# Fitting a nanobody to an acidic helix of ribonuclease Z

A helix that mixes carboxylates with greasy side chains sets a binder an awkward problem: it has to cover the hydrophobic patches without stranding the charges beside them. That was the surface on offer in this target, a sequence from ribonuclease Z of a Flavobacteriales bacterium, possibly a single domain of the protein. The binder was a 119-residue nanobody. Everything said here about structures and binding comes from computed predictions, with nothing measured.

Target: MKCTKTSSATIVEPKKQSITEIFTDFKIIYDDIATNNIILNLSHLENINNKNLSLFSKLIKKHKKNKKSFVLIVNETYLNKLSDEITAAPTLTEAKDLVEMEEIERDLGF

Starting nanobody: QVQLQESGGGLVQAGGSLRLSCAASGSVEYIKLRGWYRQAPGKLRELVAAIASDGSANYADSVKGRFTISRDNAKNTVYLQMNSLKAEDTAVYYCNALWSRGPTLPLYWGQGTQVTVSS

A model of the two together, with the target as the first chain:
């Protein structure tokens, strides 16, 4: 599992693994990246849905509660099927733009 | 559930001005942030400016002092006033909106408008 730290986010790139194996490895590293915005690349996985992504739900909610973005990259075929609790984008470029807009929204006067 | 339409792009000489508009329609009451991005040929898309519902604005360093983002809530429209234009400002300009009650992908994009700055 490769992590690339950028100024705006930590980009997490799993290898060819099942979603259960990805979640297991992700939990191991989570505390090291928990203070950053996270982009998790799942774009190579087939049959992404709310049931198999539910493994991540508690970590996603915790991360967002701590005022950090958590964005999944998911093939656009599956994107419209996901629940409102999951923030996702079809490409790295879209994910980075979304993180940037969320940071600006958090920084501006609300 | 939100549609965005840019207008106001075109060809302008260096040192000139343009004003871009982005009209929003649909469920506009849930928009919490409006922005302008641009993409030059062969480059990554980059933030230009953003404005929140309270009028607070953020600018990229490269446009500070030359560009102004503003909003007209009655028309559901945001503007980008671009002054002292340079050749490096040549790009397709996209408006976007971050929606507070949105679906999985809460960032909506317009189709883009071309701005070309000639010397």
């Amino acid at each position: 599992m490769k992590c690339t730290k950028t100024s705006s986010a930590t980009i997490v790139e799993p290898k060819k693994q099942s979603i259960t194996e990805i979640f297991t490895d992700f939990k191991i590293i989570y505390d090291d990246i928990a203070t950053n915005n996270i982009i998790l690349n799942l774009s190579h996985l087939e049959n992404i849905n709310n049931k198999n992504l539910s493994l991540f739900s508690k970590l996603i909610k915790k991360h967002k509660k701590n005022k950090k973005s958590f964005v999944l990259i998911v093939n656009e075929t599956y994107l419209n099927k996901l629940s409102d609790e999951i923030t996702a984008a079809p490409t790295l470029t879209e994910a980075k733009d979304l993180v940037e807009m969320e940071e600006i929204e958090r920084d501006l006067g609300f | 559930q939100v549609q965005l339409q840019e207008s106001g792009g075109g060809l302008v000489q260096a040192g000139g001005s343009l004003r871009l508009s982005c009209a929003a329609s649909g469920s506009v009451e849930y928009i919490k942030l409006r922005g302008w991005y641009r993409q030059a040929p062969g480059k990554l898309r980059e933030l230009v400016a953003a404005i929140a519902s309270d009028g607070s604005a953020n600018y990229a360093d490269s446009v500070k002092g030359r560009f102004t983002i503003s909003r007209d809530n009655a028309k559901n429209t945001v503007y980008l006033q671009m002054n002292s234009l340079k050749a490096e400002d040549t790009a397709v300009y996209y408006c976007n909106a971050l929606w507070s009650r949105g679906p999985t992908l809460p960032l909506y994009w317009g189709q883009g408008t071309q701005v070309t700055v000639s010397s």

Numbering runs sequentially along each chain and follows no antibody scheme.

In the starting model, the nanobody's L33, A50, L98 and L107 and framework residues Y37 and L47 covered the helix around target L98, M101 and I104. Binder K32 and R45 formed salt bridges with target E105 and D97, while the tip of CDR3 reached the stretch from target L82 to A89. Each round mutated the baseline, the best design up to that point.

## Round 1: A52R+P106S

Binder A52, in CDR2, rested on target L108, and P106, in CDR3, lay against target T87 and L98. My read on A52R+P106S was probably no real difference in predicted affinity, and the baseline stayed.

The nanobody docked differently, with R52 finding no steady partner and S106 grazing target M1 and K2. A tie between different poses says little about either position.

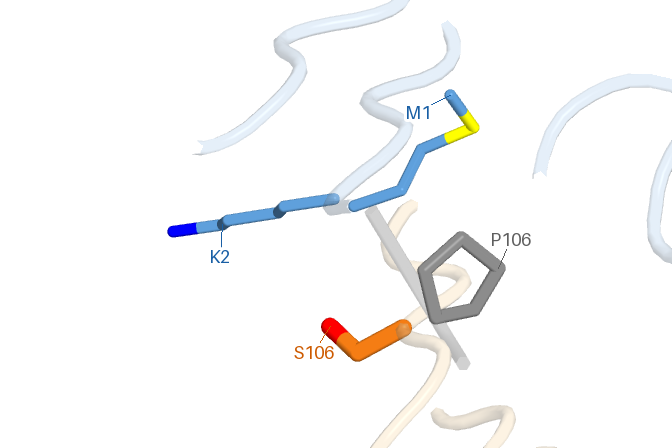
P106S near target M1 and K2, with the old binder laid onto the new pose; in the close-ups the old side chain is gray, the new one orange and the target blue. Here and below, any dashes link polar atoms that lie close in one sampled model; the description keeps to bonds found in a majority of the models.

## Round 2: L33V+A52H+T104G

Binder L33, in CDR1, spanned target M101, I104 and E105, and A52 met L108. In CDR3, T104 packed against target L82 and I86 to A88 and hydrogen-bonded to the backbone of L82, S83 and A88. Under this variant, interaction with the target was predicted to be strongly disfavoured.

V33 no longer reached target I104, and G104 only brushed I86 and A88. H52 added contact with target E105, apparently too little to offset a shorter hydrophobe and a loosened loop.

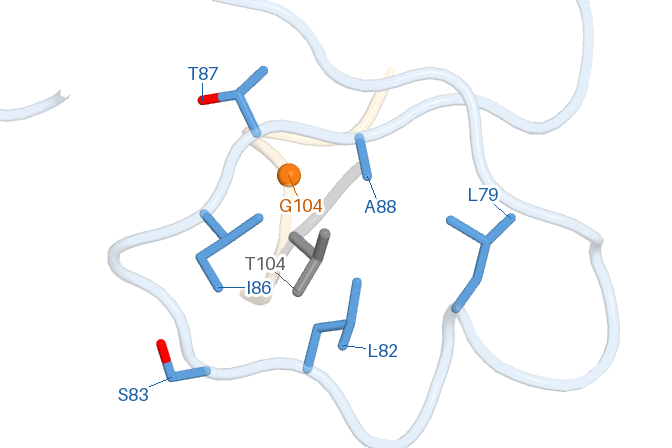
T104G beside target L79, L82, S83, I86, T87 and A88.

## Round 3: G35M+D54N

Binder G35, in CDR1, and D54, in CDR2, lay just within reach of target M101 and F110, respectively. The modelled interface of G35M+D54N came out far worse than the baseline's.

Both new side chains packed on those same partners, but the pose shifted. Binder L33 lost target M101, L47 lost E100, and the Y37 hydrogen bond to E100 broke. I suspect the glycine had been leaving room for the target's methionine.

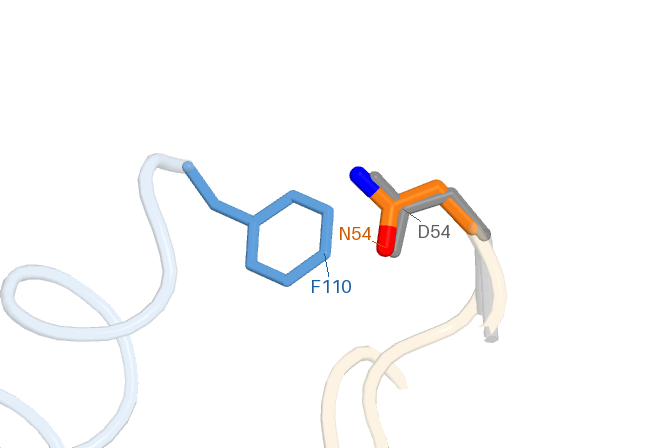
D54N beside target F110, with the old binder laid onto the new pose.

## Round 4: K32E+L33R

In CDR1, K32 was salt-bridged to target E105, and L33 covered target M101, I104 and E105. With K32E+L33R introduced, predicted affinity fell.

The binder took up another pose, where R33 paired with target D32 and hydrogen-bonded to the backbone of I28, while E32 sat uncomfortably near that same aspartate. Reversing a charge beside a glutamate and putting another on a hydrophobic patch probably spoiled the original site.

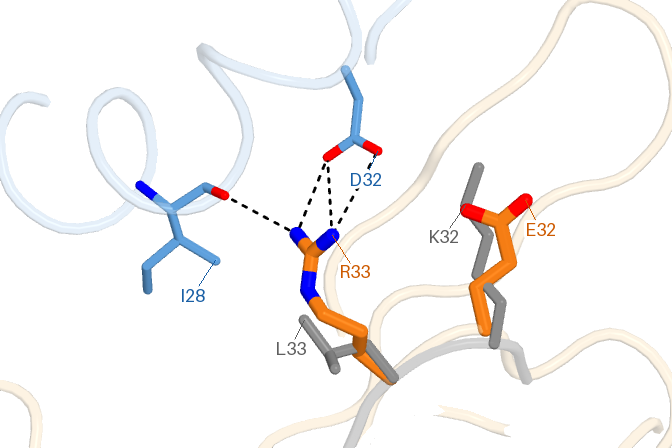
L33R and K32E near target I28 and D32, with the old binder laid onto the new pose.

## Round 5: N58R+P103I

Binder N58, in CDR2, packed on target I104, and P103, in CDR3, skimmed target D84. As a variant of the baseline, N58R+P103I was predicted to be a stronger binder, and it became the new baseline.

R58 kept the I104 contact and added a salt bridge to target D107. Arginine suits such a spot, since its aliphatic stem can cover a hydrophobe while its tip reaches a carboxylate. I103 only lightly touched target D84, I86 and T87, and binder L105 left target A89. The salt bridge is the likelier explanation, though it was never tested alone.

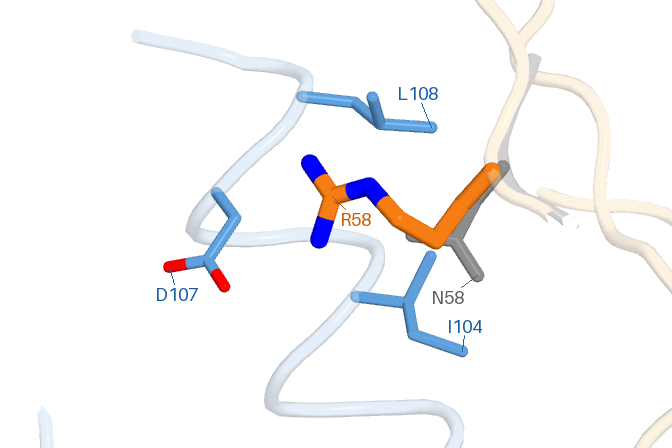
N58R with target I104, D107 and L108.

## Round 6: R58H+L98I

Binder R58 contacted target I104 and D107, while binder L98, in CDR3, lay across target M101, E102 and E105. Relative to the baseline, predicted binding deteriorated sharply.

No reliable pose emerged, so there were no new contacts to read. Histidine is shorter than arginine and mostly neutral, and isoleucine branches closer to the backbone than leucine; either could have upset the fit.

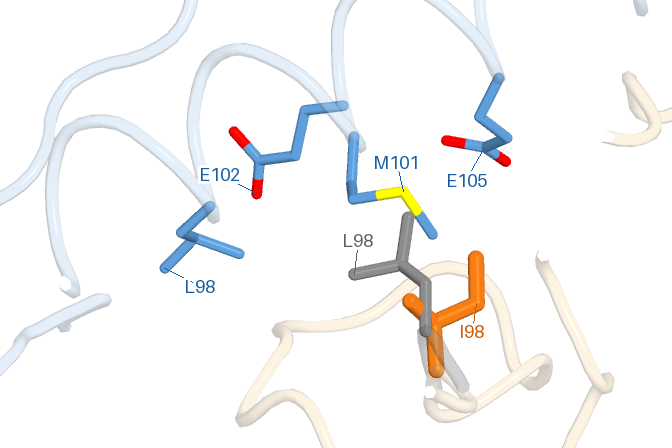
L98I with target L98, M101, E102 and E105, the variant laid onto the earlier design's pose.

## Round 7: G35R+S56W

Binder G35 sat at the edge of target M101, and S56, in CDR2, at the edge of target L108. My read on G35R+S56W was a large loss in predicted affinity.

The complex could not be modelled with confidence. Two very small residues had become very large ones, and crowding against the helix seems a reasonable guess.

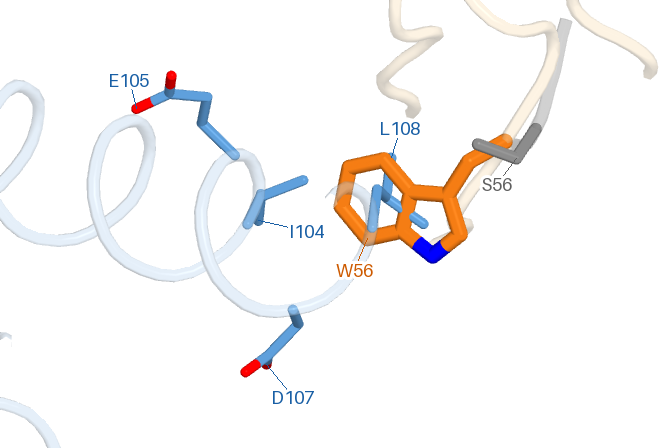
S56W near target I104, E105, D107 and L108, the variant laid onto the earlier design's pose.

## Round 8: V28T+L105T+P106A

Binder V28, in CDR1, had no steady partner. In CDR3, L105 now rested on target L79, and P106 on target T87 and L98. Under this variant, interaction was predicted to be favoured, and all three mutations passed into the baseline.

T105 packed on and hydrogen-bonded to target E102 and made a backbone hydrogen bond to T87. A106 just grazed target L98, and T28 still made no steady contact. The loop rearranged: binder I103 reached target K61 and K64, and T104 traded L82 for a hydrogen bond to the D84 backbone. Binder L47 lost target E100. Removing the proline may have let the loop settle with a hydroxyl facing the glutamate.

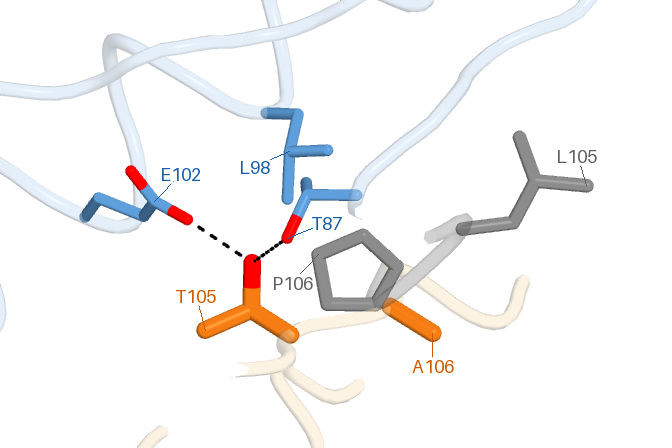
L105T and P106A with target T87, L98 and E102, the old binder laid onto the new pose.

## Round 9: R101D+T104K

In CDR3, R101 had no lasting contact, while T104 packed on target D84 and E85 and hydrogen-bonded to their backbone. The computed interface of R101D+T104K was better than the baseline's, so the pair was carried forward.

D101 found no steady partner either. K104 and binder I103 packed on target D84, and L47 regained target E100. However, I103 lost target K61 and K64, and T105 lost its backbone bond to T87. Lysine is plausible beside an acidic loop, but no salt bridge appeared, and the contacts do not clearly explain the gain.

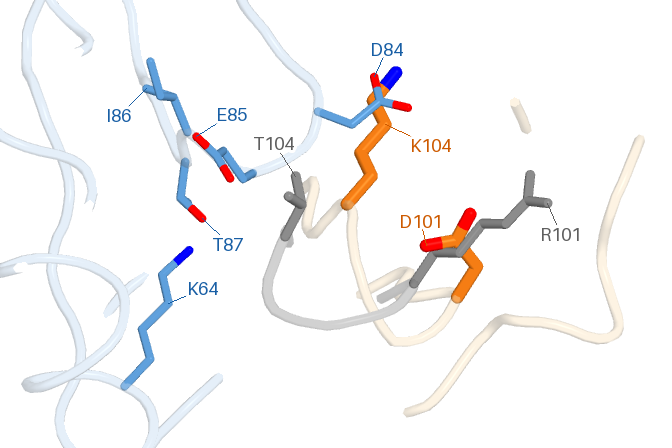
T104K and R101D with target K64, D84, E85, I86 and T87.

## Round 10: G35I+R58L+T105W

Binder G35 bordered target M101, R58 paired with target D107, and T105 now only brushed target D84, T87 and E102. With these mutations introduced, predicted affinity fell steeply.

There was no trustworthy pose. Leucine cannot form the salt bridge, and the other two changes added bulk, so several causes were possible.

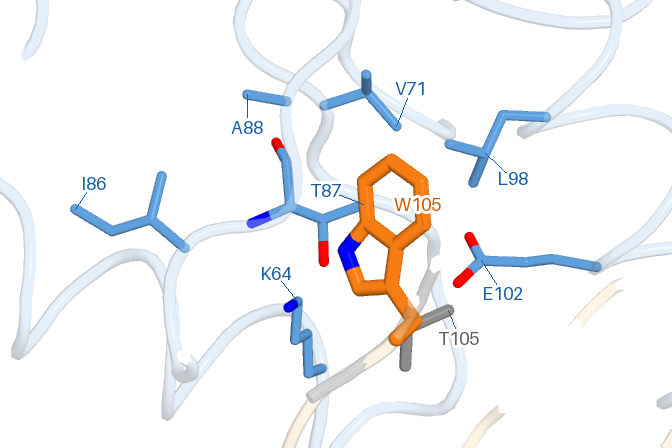
T105W near target K64, V71, I86, T87, A88, L98 and E102, the variant laid onto the earlier design's pose.

## Round 11: A50W+R58H+L98N

Binder A50, in CDR2, packed on target I104, R58 bridged to D107, and binder L98 covered target M101, E102 and E105. This variant was predicted to be a far weaker binder than the baseline.

Its placement was uncertain. Tryptophan may not fit where a methyl group already meets the helix, and asparagine would be a poor cover for methionine.

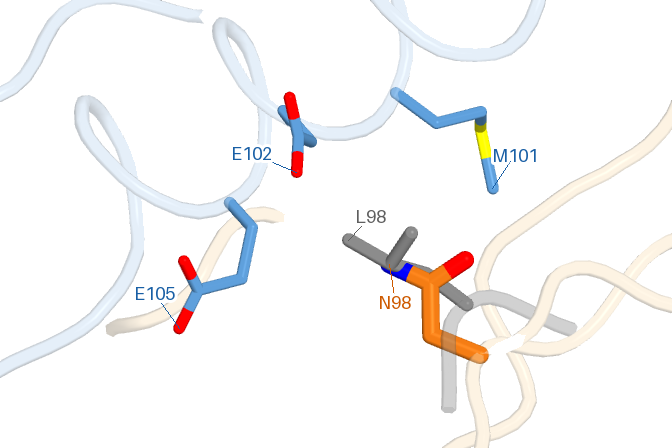
L98N with target M101, E102 and E105, the variant laid onto the earlier design's pose.

## Round 12: G35I+D54N+K104R

Binder G35 lay near target M101, D54 by now packed on target F110, and K104 on target D84. Relative to the baseline, modelled binding deteriorated badly.

No convincing pose was found. D54N and K104R look mild, so my suspicion falls on filling position 35, although D54N had also been part of round 3.

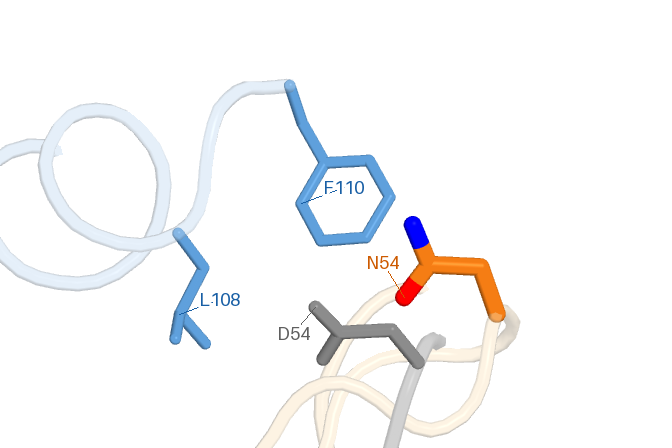
D54N with target L108 and F110.

## Round 13: A50T+D54S+S56I

All three sites were in CDR2: A50 against target I104, D54 against F110, and S56 just short of packing on L108. My read here was a large drop in predicted affinity.

T50 kept target I104 and I56 packed on L108, but S54 let go of F110. Binder Y37 lost target D97, and L47 lost I104. The extra packing at the rim may have come at the expense of the framework's seating.

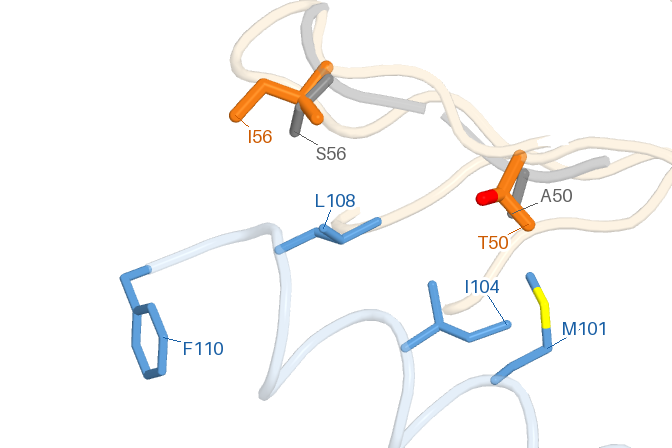
A50T and S56I with target M101, I104, L108 and F110.

## Round 14: L33Q+S56G+L98E

Binder L33 and L98 both covered target M101 and E105, and S56 skimmed target L108. Under this variant, interaction was predicted to be heavily disfavoured.

The model gave no dependable pose. In the old arrangement, polar groups would have replaced two leucines on the methionine, with a new carboxylate facing target E102 and E105. Repulsion and lost hydrophobic burial are both plausible.

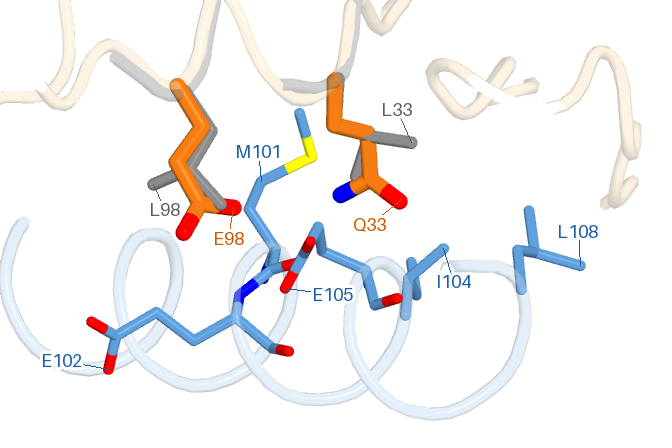
L33Q and L98E with target M101, E102, I104, E105 and L108, the variant laid onto the earlier design's pose.

## Round 15: D54W+T105A+L107S

Binder D54 touched target F110, T105 lay loosely by target D84, T87 and E102, and L107, in CDR3, packed on target D97, L98 and M101. The predicted interface was far worse than the baseline's.

The binder could not be placed reliably. Serine at 107 would strip away much of a central hydrophobic contact, though the other mutations may have contributed.

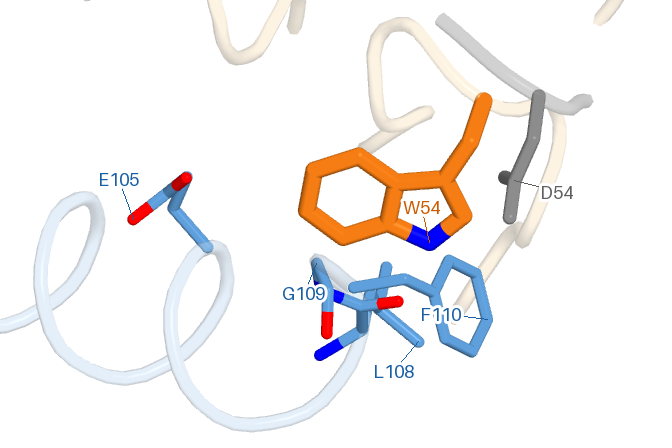
D54W near target E105, L108, G109 and F110, the variant laid onto the earlier design's pose.

## Round 16: A50S+I103S+L107I

Binder A50 rested on target I104, I103 on D84, and L107 on target D97, L98 and M101. With these three introduced, computed affinity fell a long way.

I107 kept the same partners, but S50 only grazed target I104 and L108, and S103 hardly met D84. Binder R58 gained target L108, while Y37 lost its packing on D97 and M101, and L47 lost E100. As in round 13, a change at position 50 accompanied looser framework contacts, which suggests a close fit there.

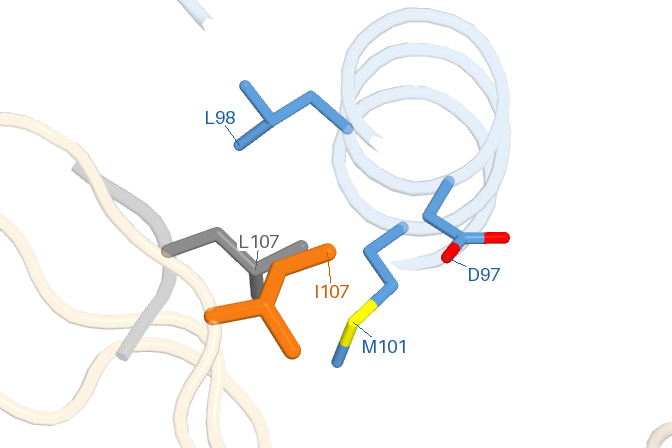
L107I with target D97, L98 and M101.

## Round 17: L33Y+R58L+T105H

Binder L33 lay on target M101, I104 and E105, R58 paired with D107, and T105 brushed target D84, T87 and E102. This variant was expected to bind far more weakly than the baseline.

Its pose remained unresolved. The charge at 58 was gone, and tyrosine may have been too large for the leucine's place.

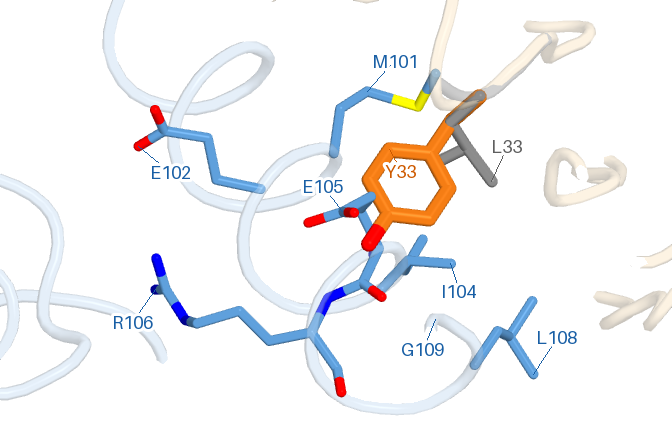
L33Y near target M101, E102, I104, E105, R106, L108 and G109, the variant laid onto the earlier design's pose.

## Round 18: A52V+N96Y+K104R

Binder A52 now just reached target L108, while in CDR3, N96 packed on target M101 and K104 on D84. Relative to the baseline, predicted binding deteriorated greatly.

No credible complex resulted. A tyrosine beside the already well-covered methionine could have crowded it, but that is only a guess.

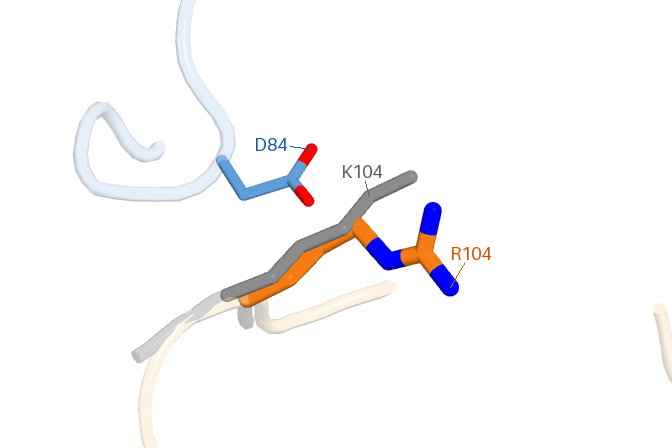
K104R beside target D84.

## Round 19: L33W+R58K+L98I

Binder L33 and L98 flanked target M101, and R58 held the salt bridge to target D107. My read on this set was a severe loss in predicted affinity.

Again no pose could be trusted. Lysine kept the charge and all three swaps stayed broadly within their chemical class, which hints that shape mattered as well.

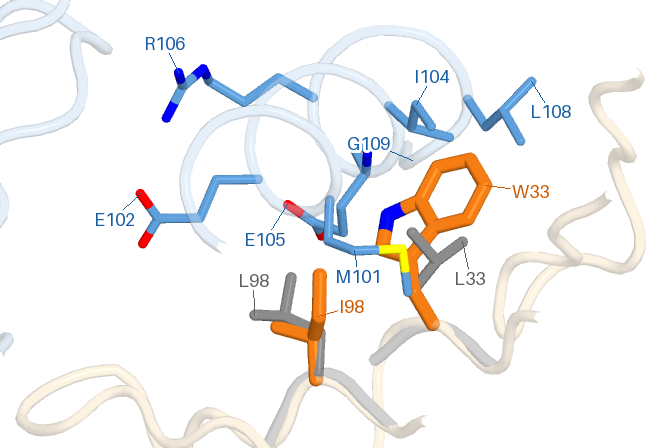
L98I and L33W near target M101, E102, I104, E105, R106, L108 and G109, the variant laid onto the earlier design's pose.

## The resulting design

The best design was the one from round 9, carrying V28T+N58R+R101D+P103I+T104K+L105T+P106A. It was predicted to bind far better than the starting nanobody, with a confidently modelled interface.

Final nanobody: QVQLQESGGGLVQAGGSLRLSCAASGSTEYIKLRGWYRQAPGKLRELVAAIASDGSARYADSVKGRFTISRDNAKNTVYLQMNSLKAEDTAVYYCNALWSDGIKTALYWGQGTQVTVSS

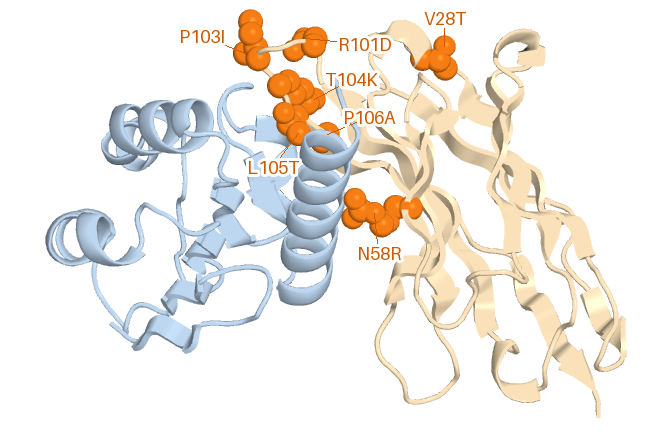
The whole final complex, with the target pale blue, the binder pale orange and the side chains that differ from the start as orange spheres.

## What this target wants

The predictions favor a close-fitting, largely hydrophobic cover over target L98, M101 and I104. The binder supplied it with leucines at 33, 47, 98 and 107, helped by Y37 and N96, and kept small residues at G35 and A50. Every variant that changed 33, 35, 50, 98 or 107 fared worse, though always with other mutations present.

Around that core, the models favor partners for the helix's carboxylates: binder R45 bridging to target D97, Y37 hydrogen-bonding to E100, and R58 bridging to D107. At the rim, binder W109 packed on target D97, K32 on E105, and D54 on F110. The CDR3 tip had the most room for change, ending with I103 and K104 against target D84, followed by the small T105 and A106.

The predictions argue against bulk at 35 or 50, polar or reshaped replacements for the core leucines, new acidic groups facing the helix, and giving up the arginine at 58. They also warn against an added rim contact that comes with a looser hold by the framework.